Fitting a nanobody to a helical face of a PA2169 family protein

The surface in question is one side of a bundle of four helices. Acidic and polar side chains line much of it, small greasy patches lie between them, and a short loop containing a proline borders one edge. The target is a PA2169 family four-helix-bundle protein from an unclassified Erythrobacter, and the sequence used here may be a single domain of it. The binder is a nanobody, a single antibody domain that usually reaches its target through three loops, CDR1, CDR2 and CDR3.

Target sequence: MTTVDLIKNLTQTTYDSVEGYRLAAEKSDNPTLERAFARRAGDRAEILNRLNSAIQSRGEAPVTAASTQGKAHQFFLTLTEALGDSNEAAIKRVEEGEEYLAEQFRDALKREDLDKDTRMLIETAYRDVREGERFSDMLEQHYA

Starting nanobody: EVQLVESGGGLVQAGGSLRLSCVASGIKKGLWNTAWYRQPPGNERDWVATIIFDVTYYADSVKGRFTVSRDNAKNTLYLQMNSLEPEDTATYYCWDNYRKIWGQGTLVTVSS

The predicted pose of the binder on its target:
Amino acid sequence: MTTVDLIKNLTQTTYDSVEGYRLAAEKSDNPTLERAFARRAGDRAEILNRLNSAIQSRGEAPVTAASTQGKAHQFFLTLTEALGDSNEAAIKRVEEGEEYLAEQFRDALKREDLDKDTRMLIETAYRDVREGERFSDMLEQHYA
Amino acid sequence: EVQLVESGGGLVQAGGSLRLSCVASGIKKGLWNTAWYRQPPGNERDWVATIIFDVTYYADSVKGRFTVSRDNAKNTLYLQMNSLEPEDTATYYCWDNYRKIWGQGTLVTVSS
Repeated sequence: MTTVDLIKNLTQTTYDSVEGYRLAAEKSDNPTLERAFARRAGDRAEILNRLNSAIQSRGEAPVTAASTQGKAHQFFLTLTEALGDSNEAAIKRVEEGEEYLAEQFRDALKREDLDKDTRMLIETAYRDVREGERFSDMLEQHYA
Repeated sequence: EVQLVESGGGLVQAGGSLRLSCVASGIKKGLWNTAWYRQPPGNERDWVATIIFDVTYYADSVKGRFTVSRDNAKNTLYLQMNSLEPEDTATYYCWDNYRKIWGQGTLVTVSS
């Protein structure tokens, strides 16, 4: 797997989470949840921009649409359906999706063949991704 | 019913500028993942630019010349096109990626 392919895979997973949170915000009947999901989507989009900028600087097209078969796509796409079922279902989907996203970044950082710029990019993005794990904890405390 | 309506196309000389608008109607929450595409005469529809929240992306062929933006209060997507060349001649389409709907298109003709 080339360095740009690795970045594209992480970016696709990141995009899927942005779309998932945006859709969740739009489907939410609770104004506080709506704002929380919208804020999460916006914060995650800043990570997406850094990753896409790195992709474009390497001569590749940015990730701007959901994957059709990615595991993160399944978790975050079904978040809106889980909201229709219950707050607990939605919280579980958030937890599962955020854990998967963080795992993808952790696994990427285990590679010994990353150049310095690529490692720094992924480390910076991972730090911000980890805040998403705290987001699921916050939802459990306030909306479970 | 959600609809996207483009406007602002027309005939312009090479080197000139145009600003396209795409007004969304029938929506409450606004646009968030939207794009401009263009279809040159006799060719396939090509991606031009995308805006996701406040993050913008451009095809290499338009980078530095075109700017996509959005006014959430008006549910309107814009494409500012500068330094136009004859190869920019196309019908320009607005695309809402969340709702999977296209606008009707607006024709831009750039003369030499």

Both chains are numbered sequentially from their first residue, so the nanobody's numbers do not follow an antibody numbering scheme. On the target, the helical part of the site includes Y15, V18, E19, R22, L23, E26, A45, L48, N49, N52, S53 and Q56, and the loop runs from P62 to A65.

Everything below, structures and outcomes alike, is computed from predicted complexes and not measured in a laboratory. Each variant is compared with the template, meaning the best design so far, and replaces it only if it is predicted to do better. The starting nanobody has no reliably predicted placement on the target, so its contacts cannot be described.

The first change is Y57S, in CDR2. It swaps a large aromatic side chain for a small polar one. The sequence containing Y57S is predicted to bind the target more loosely, so the template stays as it is. The variant has no dependable placement either, so the contacts offer no explanation. Serine does give up nearly all of tyrosine's greasy surface, which may be part of the cost.

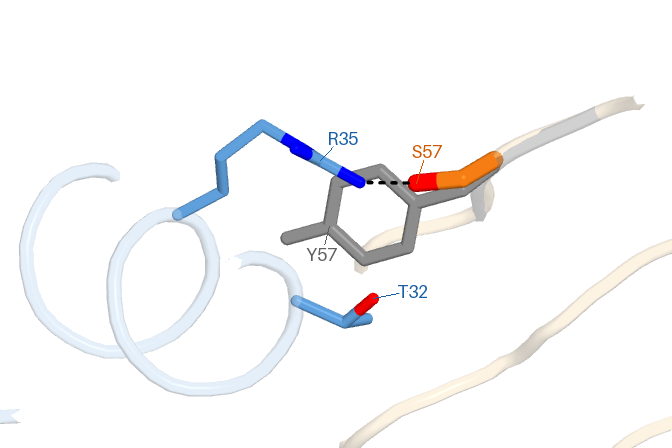
Close-up of Y57S, with the old side chain in gray, the new one in orange and target residues T32 and R35 in blue. In every panel, a dashed line is a polar contact in that particular model; the discussion ignores those that don't recur across predictions.

Next comes N97G, in CDR3, which removes the side chain of an asparagine altogether. With N97G, predicted binding comes out weaker than for the template, which is kept. Again neither version is placed reliably. Glycine has no side chain to offer a partner and makes a loop more flexible, and either could plausibly hurt.

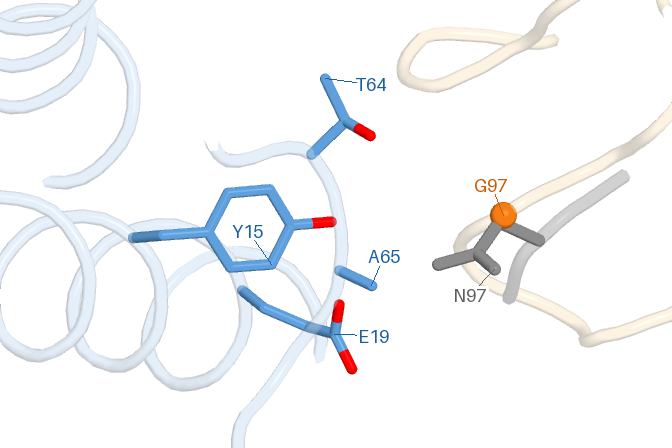
Close-up of N97G, with target residues Y15, E19, T64 and A65.

The third variant carries F53L, in CDR2, trading an aromatic ring for a smaller, branched greasy side chain. F53L in the binder is expected to raise affinity for the target, and by a large margin, so it becomes the new template. The complex now has a usable predicted placement, in which the binder's L53 rests against the target's A41. A compact leucine may simply suit a small alanine better than a bulky ring does.

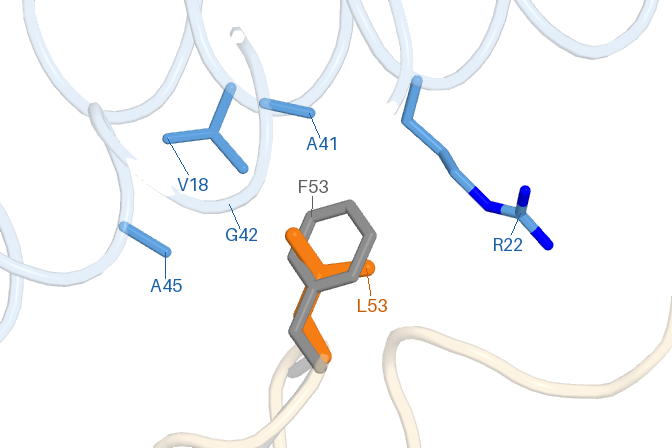
Close-up of F53L, with target residues V18, R22, A41, G42 and A45.

Position 57 comes up again with Y57L. In the new template the binder's Y57 lies against N49, N52 and P62 of the target and hydrogen-bonds to N52. Predicted binding by the Y57L variant surpasses that of the template, a plain gain, and the change is carried forward. L57 gives up the hydrogen bond and sits against S53, Q56 and P62. Elsewhere, W47 now meets Q56 and V55 meets E46, while K29 loses a backbone hydrogen bond to R22 and T50 loses its contact with T64. Leucine is greasy enough to suit the proline, which serine at this position is not.

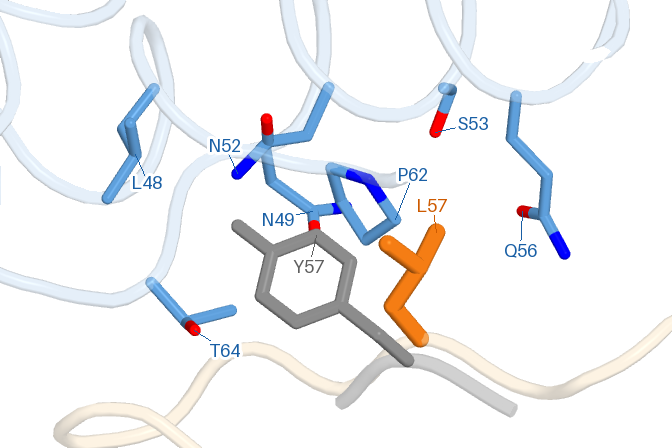
Close-up of Y57L, with target residues L48, N49, N52, S53, Q56, P62 and T64.

K28T moves to CDR1, replacing a long, positively charged side chain with a short neutral one. The binder's K28 has no lasting contact with the target in this template. With the template as the baseline, K28T lowers predicted affinity sharply, and the change is dropped. T28 touches nothing either, and the only contact lost is the one between L57 and S53, which hardly accounts for so large a drop. Losing a positive charge near a surface rich in glutamates is one possible reason.

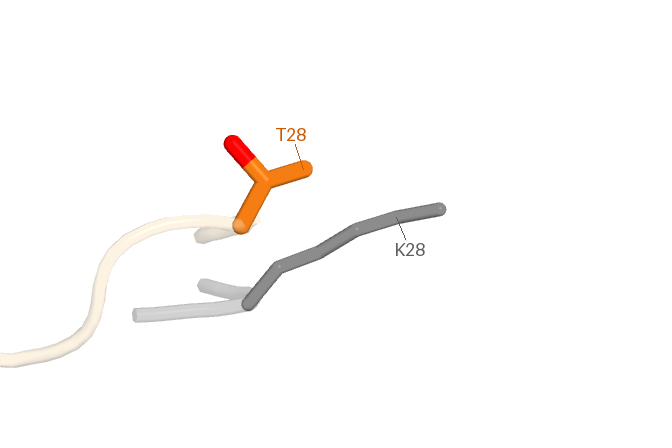
Close-up of K28T, where no target residue is close enough to be drawn.

R99H, in CDR3, also starts from a residue without a steady partner on the target. It exchanges arginine for the smaller, less strongly basic histidine. Target binding by the R99H mutant is predicted to be greatly diminished, so the template keeps its arginine. H99 finds no partner, and L57 loses its contacts with S53 and Q56. Why a change at 99 should disturb position 57 is not clear from the contacts.

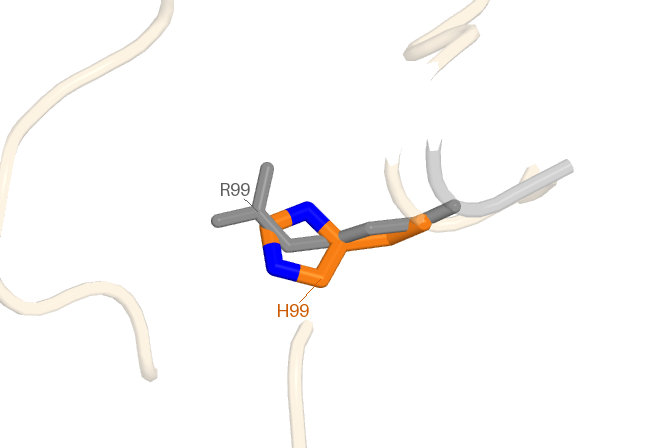
Close-up of R99H, where no target residue is close enough to be drawn.

N33V returns to CDR1. The binder's N33 is busy: its side chain hydrogen-bonds to Y15 of the target and to the backbone of T64. The sequence containing N33V is predicted to bind the target far more loosely, and the template stands. The variant has no trustworthy placement. Valine's side chain cannot form hydrogen bonds, so both of these would be lost, which is a likely reason for the fall.

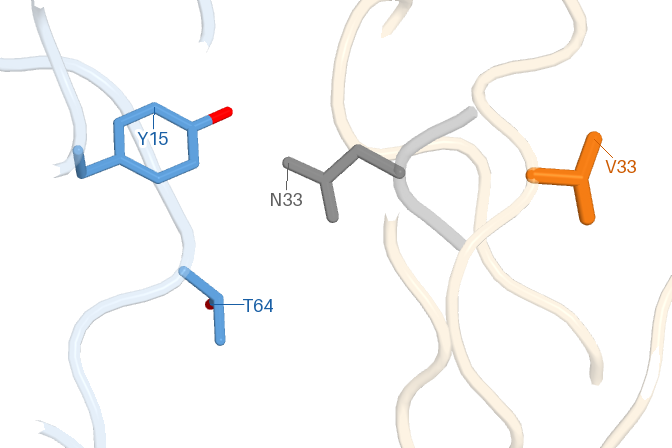
Close-up of N33V, laid onto the earlier design's pose, with target residues Y15 and T64.

With Y98N the focus is CDR3 again. The binder's Y98 lies against E19 and L23 of the target, and the change puts a small polar side chain in its place. With Y98N, predicted binding comes out much weaker than for the template, which is retained. The placement is no longer reliable. Asparagine has neither the ring nor the greasy surface to cover L23, which probably matters here.

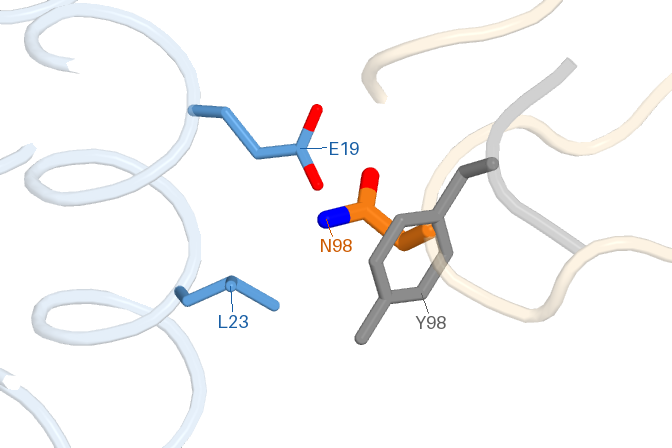
Close-up of Y98N, with target residues E19 and L23.

Y58L sits in CDR2, beside position 57. The binder's Y58 reaches the target only through its backbone, which hydrogen-bonds to Q56. Y58L is expected to leave affinity for the target essentially intact, and since it brings no gain, the template does not change. L58 keeps the same backbone hydrogen bond. The side chain itself makes no listed contact, so swapping it would be expected to matter little.

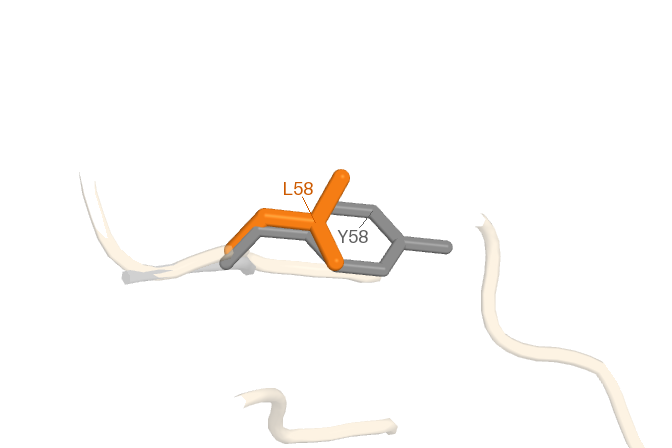
Close-up of Y58L, where no target residue is close enough to be drawn.

The tenth variant makes three changes together: K29S in CDR1, with Y98F and R99H in CDR3. In the template, K29 lies along E26 of the target, Y98 covers E19 and L23, and R99 has no lasting contact. Predicted binding by the triple variant far surpasses that of the template, and all three changes are carried forward. The nanobody shifts on the surface. S29 hydrogen-bonds to E26 through both backbone and side chain, F98 covers E19, R22, L23 and E26, and H99 both touches E26 and hydrogen-bonds to it. K28 now meets E26, and W32 reaches Y15 and V18, while W47, L53 and V55 lose their contacts with Q56, A41 and A45 respectively. R99H alone did badly in the earlier template, so its value seems to depend on its surroundings, but no variant separates the three contributions.

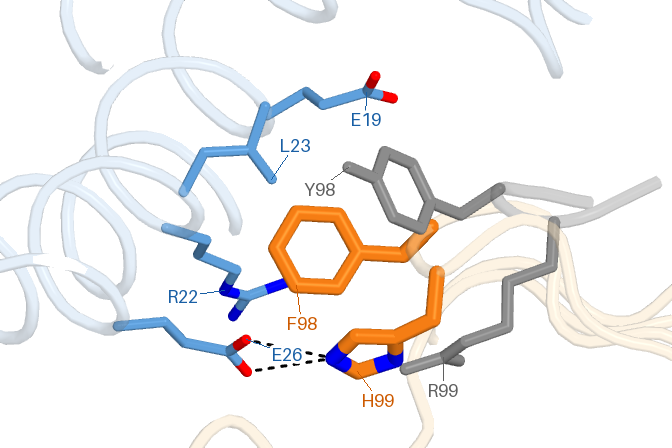
Close-up of Y98F and R99H, with target residues E19, R22, L23 and E26.

N97Y revisits CDR3 in this new template, where the side chain of the binder's N97 hydrogen-bonds to Y15 and to the backbone of T64. The change installs a much larger aromatic residue. With the template as the baseline, N97Y lowers predicted affinity sharply, and asparagine stays. No reliable placement survives. Tyrosine is polar enough to hydrogen-bond, so its bulk is the likelier problem, whereas glycine had nothing to bond with.

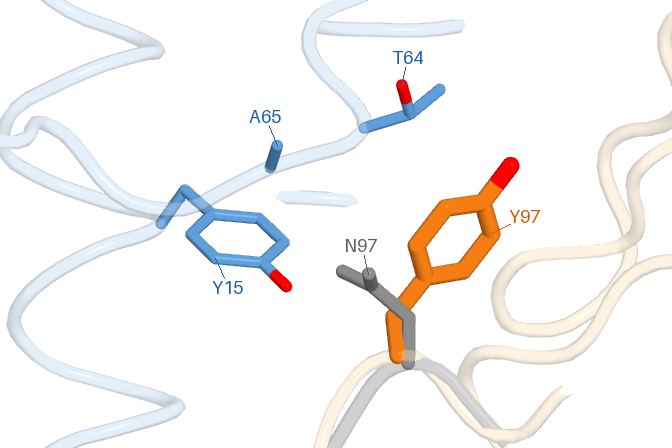
Close-up of N97Y, laid onto the earlier design's pose, with target residues Y15, T64 and A65.

F98L tests a greasy side chain without a ring at the CDR3 position that covers E19, R22, L23 and E26. Target binding by the F98L mutant is predicted to be diminished, plainly though not drastically, and the template keeps phenylalanine. L98 still covers E19, R22 and L23 but no longer reaches E26. N97 also loses its bond to the T64 backbone, and S29's backbone bond moves from E26 to R22, although K28 gains a bond to the E26 backbone and W32 a contact with L48. Leucine's smaller surface is the simplest explanation.

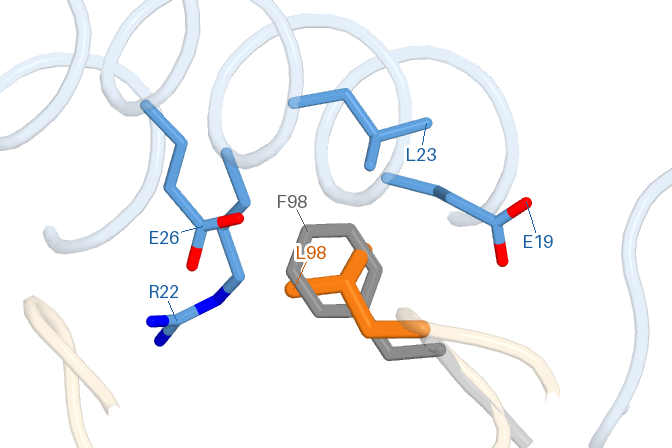
Close-up of F98L, with target residues E19, R22, L23 and E26.

S29T is a gentle change in CDR1, adding one methyl group to the serine that hydrogen-bonds to E26. The sequence containing S29T is predicted to bind the target with about the same tightness, so the template is left alone. T29 keeps its side-chain hydrogen bond to E26 and rests against it, though the backbone bond is gone, and K28 gains a bond to the E26 backbone. Both residues carry a hydroxyl group, which probably explains the near-equivalence.

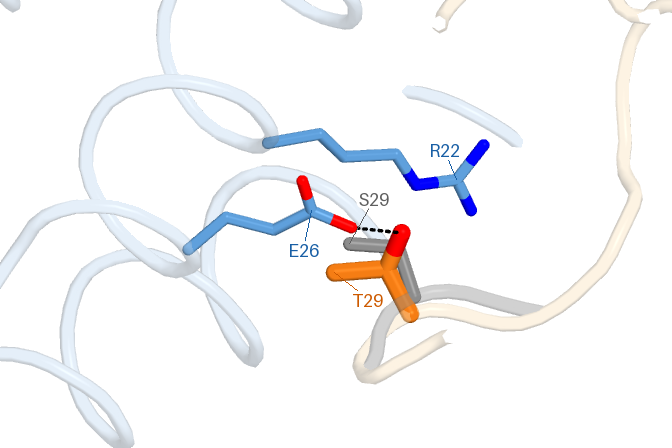
Close-up of S29T, with target residues R22 and E26.

N33D asks whether a near-identical shape is enough at the CDR1 position that hydrogen-bonds to Y15 and the T64 backbone. Aspartate is almost the same size as asparagine but negatively charged. With N33D, predicted binding comes out far weaker than for the template, which is kept. The placement is no longer dependable. Since size hardly changes, the added charge is the likely culprit.

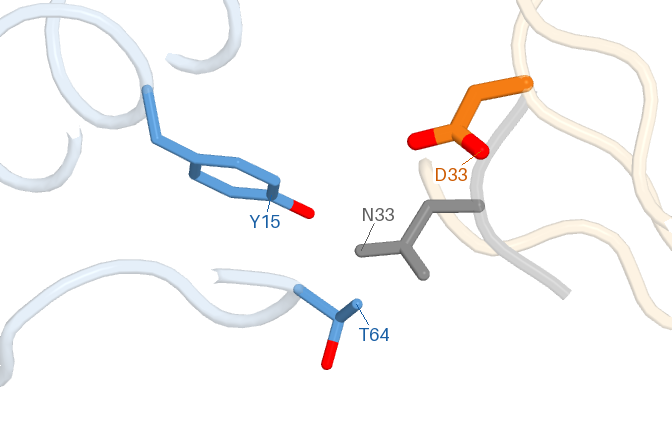
Close-up of N33D, with target residues Y15 and T64.

F98D puts a negative charge where the binder's phenylalanine covers E19, R22, L23 and E26. F98D in the binder is expected to lower affinity for the target by a wide margin, and it is not adopted. The variant has no reliable placement. Aspartate offers no greasy surface for L23 and would sit near two glutamates of like charge, so a poor fit is unsurprising.

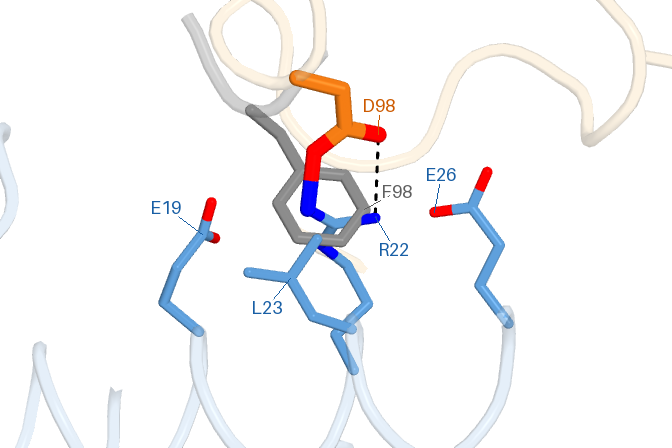
Close-up of F98D, with target residues E19, R22, L23 and E26.

Another triple variant combines D54F and V55I in CDR2 with F98Y in CDR3. In the template, D54 touches N49 and hydrogen-bonds to it through both side chain and backbone, V55 lies against N52 and P62, and F98 covers its usual four residues. Predicted binding by this variant trails that of the template by a large margin, so none of the changes is kept. No dependable placement remains. Phenylalanine at 54 cannot replace aspartate's side-chain hydrogen bond, which may contribute, but the three changes were never tested apart.

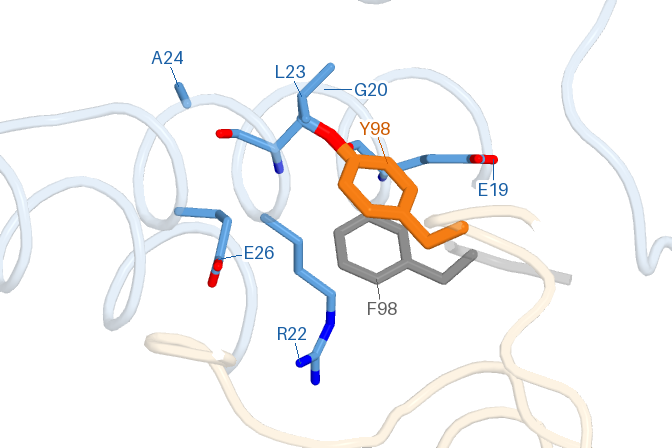
Close-up of F98Y, with target residues E19, G20, R22, L23, A24 and E26.

The last variant is L53S, in CDR2. After the earlier shift, the binder's L53 nestles against A45, L48 and N49 of the target. With the template as the baseline, L53S lowers predicted affinity sharply, and leucine stays. S53 does hydrogen-bond to N49, and S29 and K28 pick up bonds to R22 and the E26 backbone, but S29's backbone bond to E26 and N97's bond to the T64 backbone disappear. The new polar contacts apparently do not make up for the greasy surface lost beside A45 and L48.

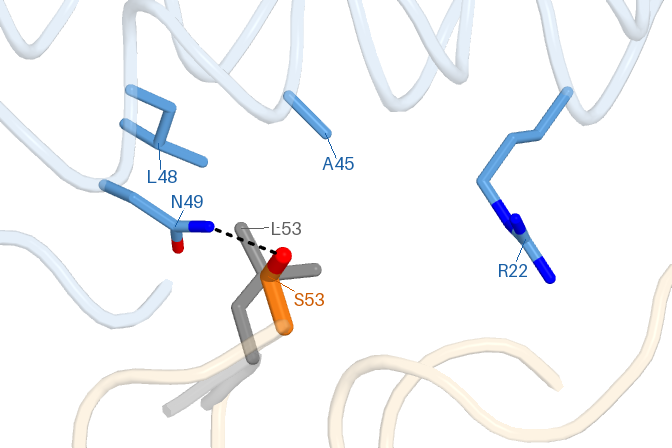
Close-up of L53S, with target residues R22, A45, L48 and N49.

The best design overall is therefore the first triple variant, which carries F53L, Y57L, K29S, Y98F and R99H. It is predicted to bind far more strongly than the starting nanobody, with a confidently modelled interface.

Final nanobody: EVQLVESGGGLVQAGGSLRLSCVASGIKSGLWNTAWYRQPPGNERDWVATIILDVTLYADSVKGRFTVSRDNAKNTLYLQMNSLEPEDTATYYCWDNFHKIWGQGTLVTVSS

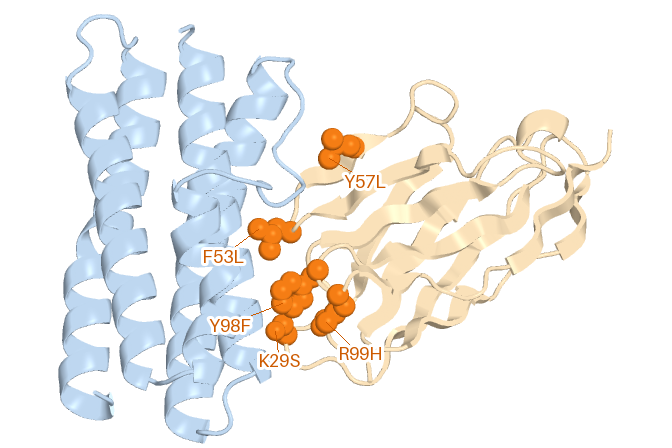
The whole final complex, with the target in pale blue, the binder in pale orange and the side chains that differ from the start shown as orange spheres.

What does this target want from a binder? The predictions favor a broad greasy side chain at position 98, over L23 and its charged neighbors. Phenylalanine holds that place in the best design and leucine is a weaker substitute, while asparagine (tried in place of tyrosine) and aspartate do badly. Tyrosine served in an earlier template, and its return was tested only alongside other changes, so its own merit remains open.

Positions 33 and 97 favor asparagine, whose side chain can reach both Y15 and the T64 backbone. Valine or aspartate at 33, and glycine or tyrosine at 97, all lower predicted binding. In CDR2, leucine is favored at 53, against A45 and L48, and at 57, beside P62. Serine fares poorly at both.

Around E26, a small hydroxyl residue suits position 29, where serine and threonine look interchangeable. Lysine is the safer choice at 28, though its replacement was tested only before the nanobody shifted. Histidine at 99 belongs to the best design but failed alone in an earlier one, so it is best judged together with its neighbors. Aspartate at 54 bonds with N49 and seems worth keeping, although it was never tested by itself. W32 and I52, which both touch Y15, were never changed, so their importance is only suggested by their contacts.

The predictions advise against negative charge at 33 and 98, small polar residues at 53, 57 and 98, and extra bulk at 97. Position 58, which meets the target only through its backbone, looks like the freest place to vary.